User: The target is human coagulation factor V, plastocyanin-like domain: TQKTFDKQIVLLFAVFDESKSWSQSSSLMYTVNGYVNGTMPDITVCAHDHISWHLLGMSSGPELFSIHFNGQVLEQNHHKVSAITLVSATSTTANMTVGPEGKWIISSLTPKHLQAGMQAYIDIKNC
The starting antibody Fv is: VH: QVQLVQSGAEVKKPGASVKVSCKAFGYTYDIDLIHWVRQAPGQGLEWVGWILMSAGYTNYAQKFQGRVTMTRDTSISTAYMELSRLRSDDTAVYYCARYDWKSKGLDIWGQGTMVTVSS VL: DIQMTQSPSSVSASVGDRVTIACRASESINNNLNWYQQRPGKAPQLLIYAASSLQSGVPSRFSGSGSGTDFTLTINSLQPEDFATYYCQQANLMSLTFGGGTKLEIK

Predicted complex (target, then binder):
């Protein structure tokens, strides 16, 4: 049976080399939906919404993304999960029943991603 | 009704470029990932690349790297594919198709755009 | 890249027959395998996803099986509308690849 969702939201976690430096140093950019350093505009949702999250990883090389939705419970294939593992060039979907009002972080906790600010914010409102 | 409608057939000479459009009706493209797939006459399906409509990110098949550019205009729910330096073996029907996140397949296809490259 | 090998390239069958089409991936793709039907002059249509799940509106005479590298599409009791070309497609990576196709012709 197809579930109905209040929202469908896509997050692209991408690592790409912006630099074409003649010094041969690499300038990797760590982005969520094209934004760096946690600068993505807040994702606003309503408390108790049923959300389908579509997560996509992209990188020129092998990359593993460990995605955490702090303060929220996710469901994949009828199992509650605390983290979503995402391999480069793949997508996965996880469902959420949004909790109470508040502001929370979505981040990749892979050490280099975390240090680079590969994160976004979910702003939960009472609607 | 959700559907994808593509621009009309094109006849081009070798060395030219072609730009095919793919417009969504019945919804907006803001969360879609659009694949482009081509099919030469009598041949199978060949993946060209994809574009994520929300962010404009693209990924192209190696064969087309350097010759293809995919863009979008979300204000009119339209994706574009431009192929440059055309040669006769680029003659094909070019399809756009929506990536369905659940199935990881292409669940809605445009009608196809025939591009003929002849001297 | 993940290569997809599809066999046979064509098959002749009669209405009412059972037909099996094979697809092999060059590396494990778990159950991330889709099947498409393409009638002459039309765009492909998704039939089966995740190796064995029927797309909405697809008749139950279609079934898919397999995991890992070896997959099968089976059509039970062929109908006239089933004479078309069938493609498998790996969905493990977003850089999609398709099998070479199997043309199902009326005997």
């Amino acid at each position: 049976t197809q579930k109905t969702f209040d929202k469908q939201i896509v997050l692209l976690f991408a690592v790409f080399d912006e630099s074409k430096s003649w010094s041969q140093s690499s300038s990797l950019m760590y982005t969520v939906n094209g934004y760096v350093n946690g600068t993505m505009p807040d994702i606003t949702v309503c408390a108790h919404d049923h959300i389908s999250w579509h997560l996509l990883g992209m990188s020129s090389g092998p990359e593993l993304f460990s995605i955490h939705f702090n303060g929220q419970v996710l469901e994949q294939n009828h199992h509650k999960v605390s983290a979503i593992t995402l391999v480069s060039a793949t997508s996965t979907t996880a469902n959420m029943t949004v909790g109470p009002e508040g502001k929370w972080i979505i981040s990749s906790l892979t050490p280099k991603h975390l240090q680079a600010g590969m994160q976004a914010y979910i702003d939960i409102k009472n609607c | 009704q959700v559907q994808l409608v593509q621009s009309g057939a094109e006849v081009k000479k070798p060395g030219a470029s072609v730009k095919v459009s793919c417009k969504a009706f019945g919804y907006t493209y803001d969360i879609d990932l659009i694949h482009w797939v081509r099919q030469a006459p009598g041949q199978g399906l060949e993946w060209v690349g994809w574009i994520l409509m929300s962010a404009g990110y693209t990924n192209y098949a190696q064969k087309f790297q350097g010759r293809v550019t995919m863009t979008r205009d979300t204000s009119i729910s339209t994706a574009y594919m431009e192929l440059s330096r055309l040669r006769s073996d680029d003659t094909a029907v070019y399809y756009c198709a929506r990536y369905d996140w659940k199935s990881k397949g292409l669940d809605i296809w445009g009608q196809g755009t025939m591009v003929t490259v002849s001297s | 890249d993940i290569q997809m090998t599809q066999s046979p390239s064509s098959v002749s069958a009669s209405v009412g027959d059972r037909v099996t089409i094979a697809c092999r991936a060059s590396e494990s793709i778990n159950n991330n395998l889709n099947w498409y039907q393409q009638r002459p002059g039309k765009a492909p249509q998704l039939l089966i996803y995740a190796a064995s799940s029927l797309q909405s509106g697809v008749p139950s005479r279609f079934s898919g099986s397999g995991s890992g590298t070896d997959f099968t599409l089976t059509i039970n009791s062929l109908q006239p509308e089933d004479f078309a070309t069938y493609y498998c497609q790996q969905a493990n990576l977003m850089s999609l690849t398709f099998g070479g196709g199997t043309k199902l012709e009326i005997k």

Expert: All structures and outcomes here are computed predictions, not measurements, and real binding may differ.

User: Numbering each chain sequentially, what does light-chain N92Q do?

Expert: It scores below the starting design. In CDR-L3, N92 only grazes target T90, and glutamine adds just a brush with A89. Heavy-chain Y57 gains contact with target N33, but heavy-chain L52 loses its packing on target L12, which may be the cost.

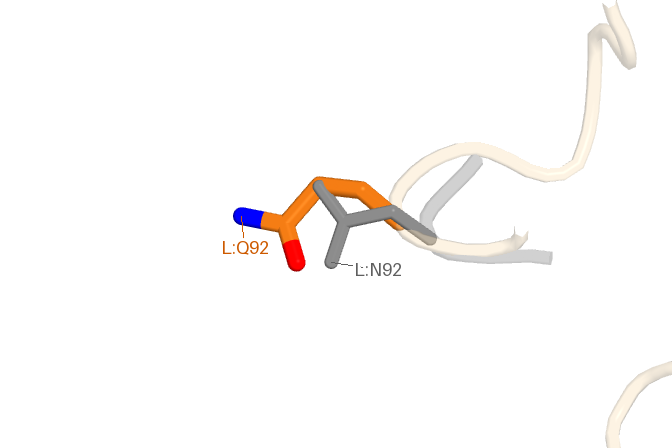
Light-chain N92Q, with the old side chain gray and the new one orange; target residues, blue in close-ups, are too distant to appear. Here and below, any dashes link polar atoms that lie close in one sampled model; the description keeps to bonds found in a majority of the models.

User: What about heavy-chain Y99G?

Expert: The modelled interface deteriorates. This CDR-H3 tyrosine hydrogen-bonds to target S91, whereas glycine makes no lasting contact, so the missing bond probably matters. Packing on target L56 also passes from heavy-chain W50 to W101.

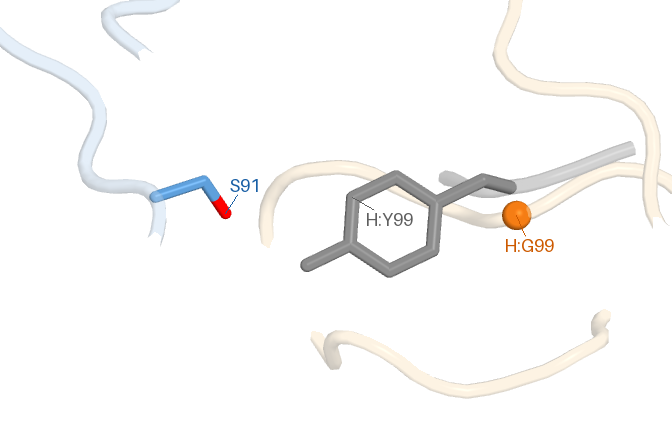
Heavy-chain Y99G beside target S91.

User: And light-chain L93Q?

Expert: The score is essentially unchanged, so leucine stays. This CDR-L3 residue skims target A89 and T90, and glutamine skims only A89, suggesting there is little to lose in this pose. Heavy-chain K102 also comes near the like-charged target K3.

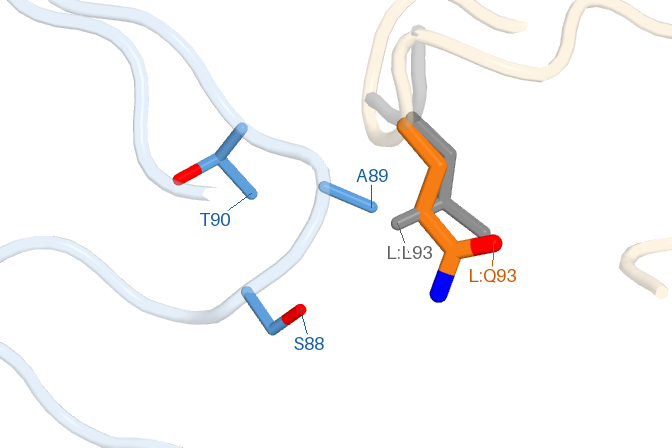
Light-chain L93Q with target S88, A89 and T90.

User: How does light-chain M94S fare?

Expert: The calculation favors it, and it becomes the best design so far. M94 packs against target L56, A89 and T90 and forms a backbone-to-backbone hydrogen bond with A89. Serine merely brushes M58 and A89, but light-chain L93 takes over the backbone bond and the packing on A89 and T90. CDR-L3 seems to fit this target strand better with L93 in that role.

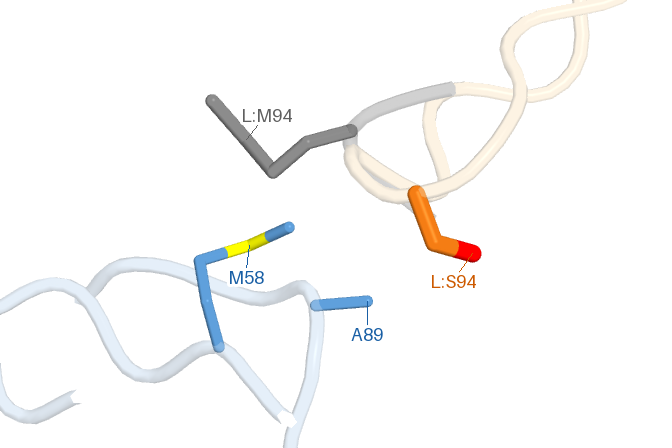
Light-chain M94S with target M58 and A89, the old binder laid onto the new pose.

User: With S94 in place, what does light-chain L93W do?

Expert: It scores far below the best design so far. Leucine supplies the backbone bond to target A89 and rests on A89 and T90; with tryptophan, the antibody cannot be placed reliably. The indole may be too bulky for that spot.

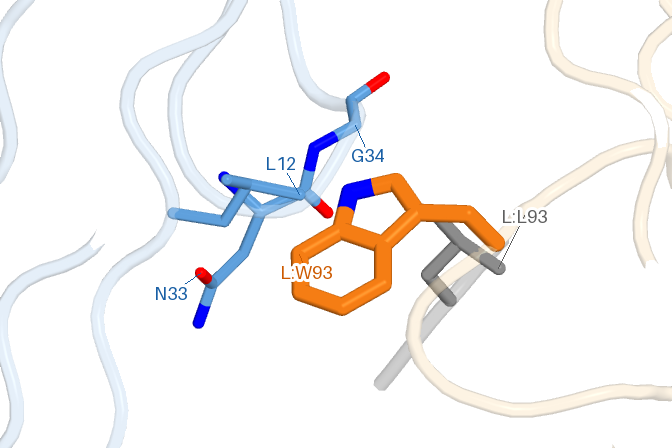
Light-chain L93W with target L12, N33 and G34, the old binder superimposed on the new pose.

User: What happens with heavy-chain I31Y?

Expert: This variant is inferior by the score. In CDR-H1, I31 lies against target Q8 and V10. Tyrosine keeps Q8 and hydrogen-bonds to it but gives up V10, so a polar bond apparently cannot replace that nonpolar contact. Heavy-chain Y57 also shifts from target A14 to F16.

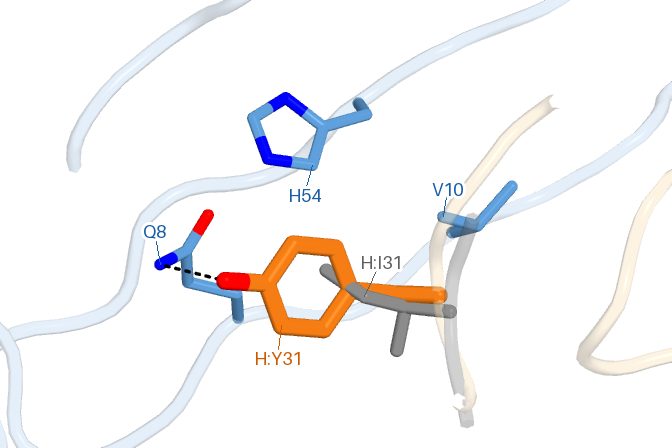
Heavy-chain I31Y near target Q8, V10 and H54.

User: And light-chain S94Y?

Expert: It scores about level, and serine stays. Tyrosine packs against target M58 and S60, where serine only grazes M58 and A89, and heavy-chain A55 gains target N33. A large residue can evidently fit here, though the added contact brings no clear benefit.

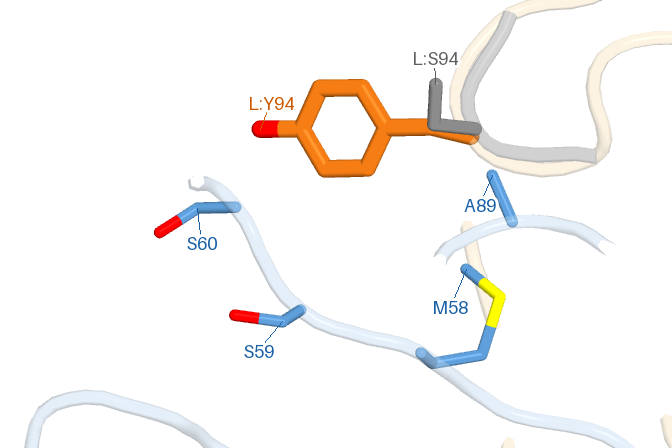
Light-chain S94Y with target M58, S59, S60 and A89.

User: What does heavy-chain Y57T give?

Expert: The calculation has no real preference, so the replacement is not kept. In CDR-H2, Y57 covers target L12 and A14, and threonine retains only L12. Elsewhere, heavy-chain Y99 gains packing on target S91, and light-chain L93 on target L56. The aromatic ring looks dispensable.

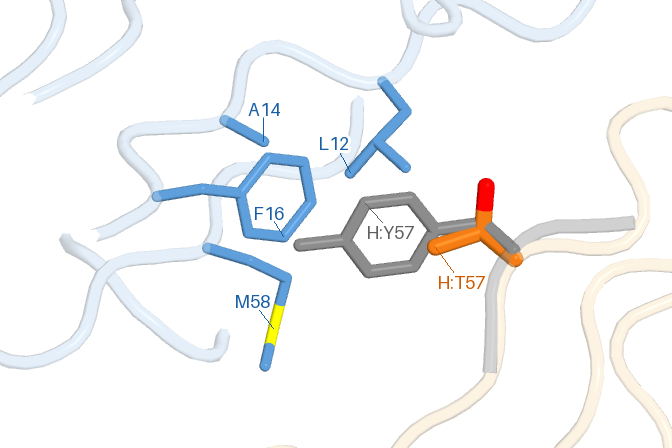
Heavy-chain Y57T with target L12, A14, F16 and M58.

User: And heavy-chain Y57I?

Expert: The modelled interface improves slightly, making this the best design so far. Isoleucine keeps target L12 and trades A14 for the loop residue N33. Its branched hydrocarbon may fit this patch a little more closely than either tyrosine or the smaller, more polar threonine.

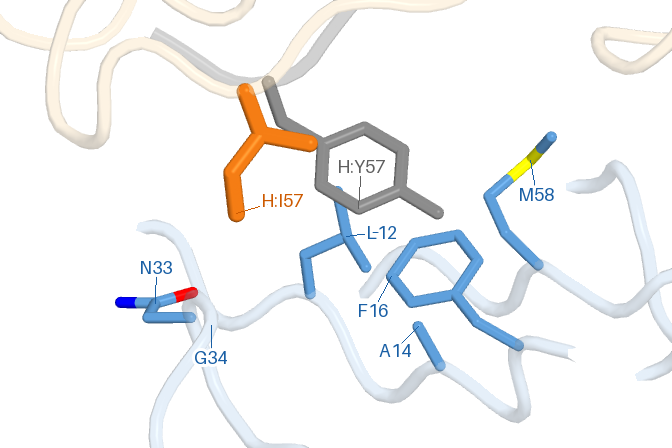
Heavy-chain Y57I with target residues including L12, A14 and N33.

User: Carrying I57 forward, what about light-chain A91G?

Expert: The score hardly moves, and alanine stays. Either residue at this CDR-L3 position just brushes target A89. Farther away, heavy-chain Y29 and D30 replace I31 in contacting target Q8, and heavy-chain D32 meets target V10, with no net benefit.

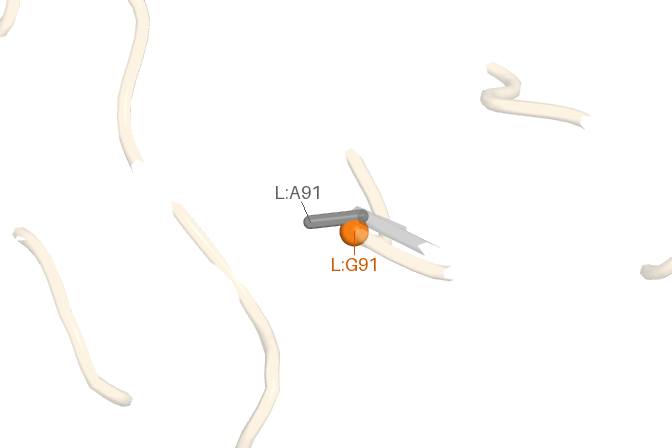
Light-chain A91G, with no target residue near enough to draw.

User: And light-chain A91F?

Expert: It is disfavored by the calculation. Phenylalanine still only grazes target A89, while light-chain L93 loses target T90. Target Q8 changes partners much as it does with glycine, and heavy-chain Y27 reaches target T1. Since glycine tolerates the Q8 shift, disturbed L93 packing is the likelier cause.

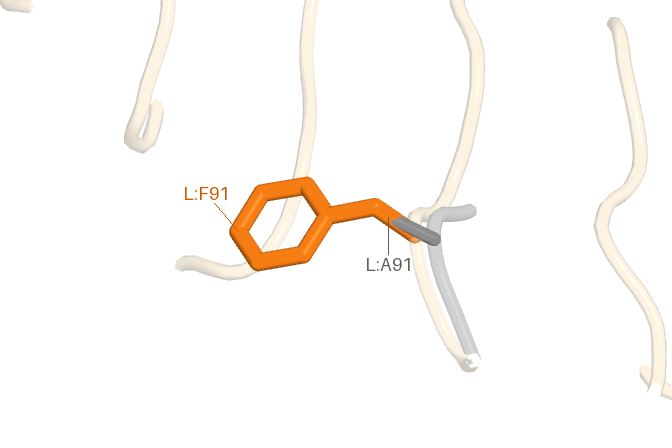
Light-chain A91F, with no target residue in drawing range.

User: How does heavy-chain K104N do?

Expert: The modelled interface deteriorates sharply. K104, in CDR-H3, hydrogen-bonds to the backbone of target S91, and the asparagine variant has no dependable predicted pose. The shorter, neutral side chain plausibly cannot supply that bond.

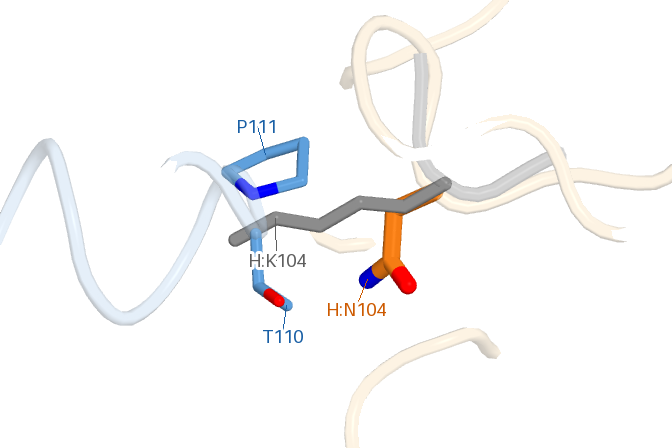
Heavy-chain K104N with target T110 and P111, the old binder overlaid on the new pose.

User: What about heavy-chain K102D?

Expert: It is slightly superior by the score and becomes the best design so far. This CDR-H3 lysine has no consistent target contact, and aspartate only skims target T93. Reversing the charge may help, but the contacts do not explain the gain.

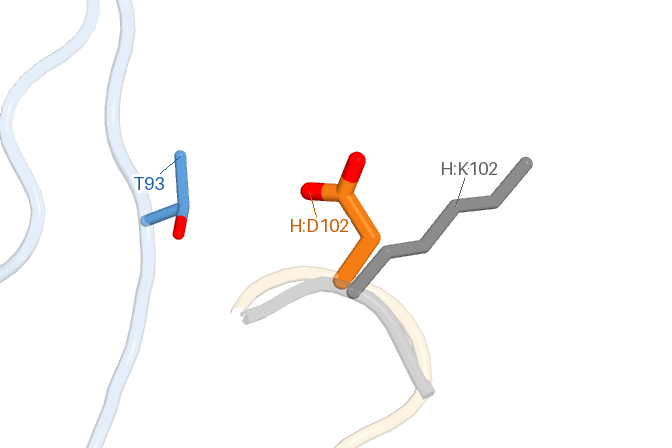
Heavy-chain K102D beside target T93.

User: With D102 kept, what does light-chain S94L do?

Expert: It scores below the best design so far. Unlike the lightly touching serine, leucine packs against target L56, A89 and T90 and takes the A89 backbone bond, as methionine does. Light-chain L93 loses both its bond and its packing with A89, and heavy-chain W50 loses target L12. New contacts from heavy-chain Y29, L33 and W101 do not compensate. Serine and tyrosine both leave the bond to L93, which suggests that competition for A89 matters more than size.

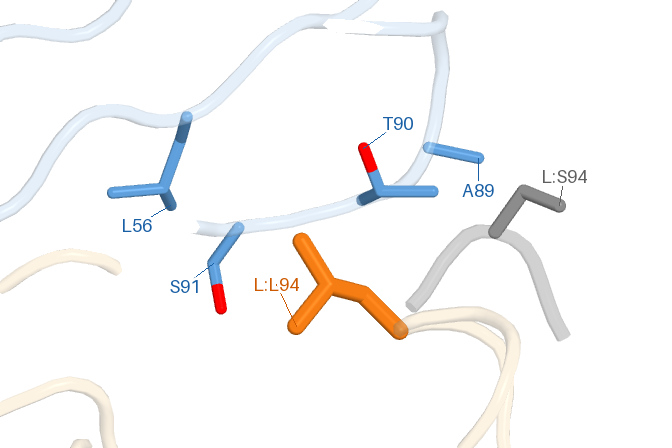
Light-chain S94L with target L56, A89, T90 and S91, the old binder laid onto the new pose.

User: And heavy-chain N59V?

Expert: It scores about the same, so asparagine stays. In CDR-H2, valine turns a faint touch on target M58 into packing, and heavy-chain L33 and W101 gain target L56. The contacts do not show why this brings no gain.

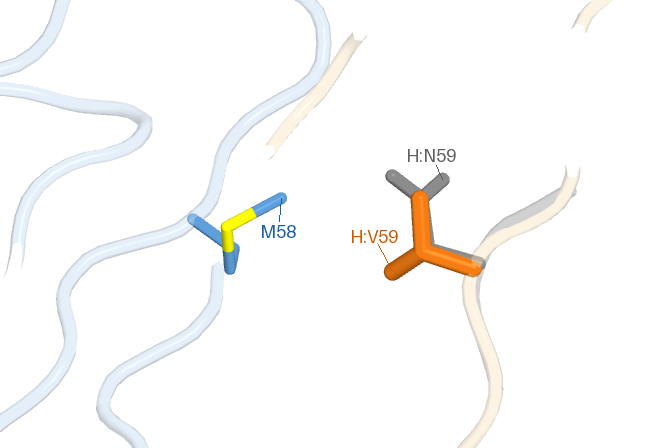
Heavy-chain N59V beside target M58.

User: Which design is best overall, and what does this target want?

Expert: The best combines light-chain M94S with heavy-chain Y57I and K102D. It scores far above the start, and its interface is confidently predicted: VH: QVQLVQSGAEVKKPGASVKVSCKAFGYTYDIDLIHWVRQAPGQGLEWVGWILMSAGITNYAQKFQGRVTMTRDTSISTAYMELSRLRSDDTAVYYCARYDWDSKGLDIWGQGTMVTVSS VL: DIQMTQSPSSVSASVGDRVTIACRASESINNNLNWYQQRPGKAPQLLIYAASSLQSGVPSRFSGSGSGTDFTLTINSLQPEDFATYYCQQANLSSLTFGGGTKLEIK

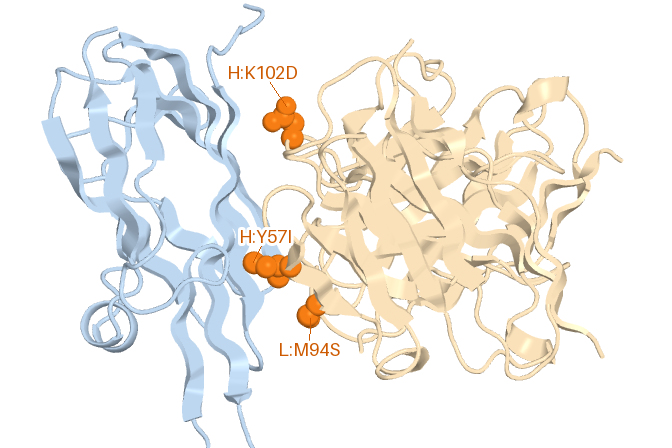
The final complex, with the target pale blue, the binder pale orange and side chains that differ from the start as orange spheres.

The predictions favor nonpolar cover for the target's strands. Heavy-chain I31 sits on target Q8 and V10, L52 on V10 and L12, W50 on L12 and M58, and W101 on V10, H54 and S91. Heavy-chain A55 and I57 reach target N33, with isoleucine slightly preferred at 57, as is aspartate over lysine at heavy-chain 102.

They also favor hydrogen bonds to the target strand from A89 to S91: heavy-chain Y99 to S91, the long heavy-chain K104 to its backbone, and the light-chain L93 backbone to A89, with the leucine packed on A89 and T90. Light-chain 94 should leave that site to L93, as serine does.

The calculation disfavors methionine or leucine at light-chain 94, glutamine at light-chain 92, the aromatic replacements at light-chain 91 and 93 and heavy-chain 31, and shortening heavy-chain Y99 or K104. Extra contact alone does not reliably raise predicted binding.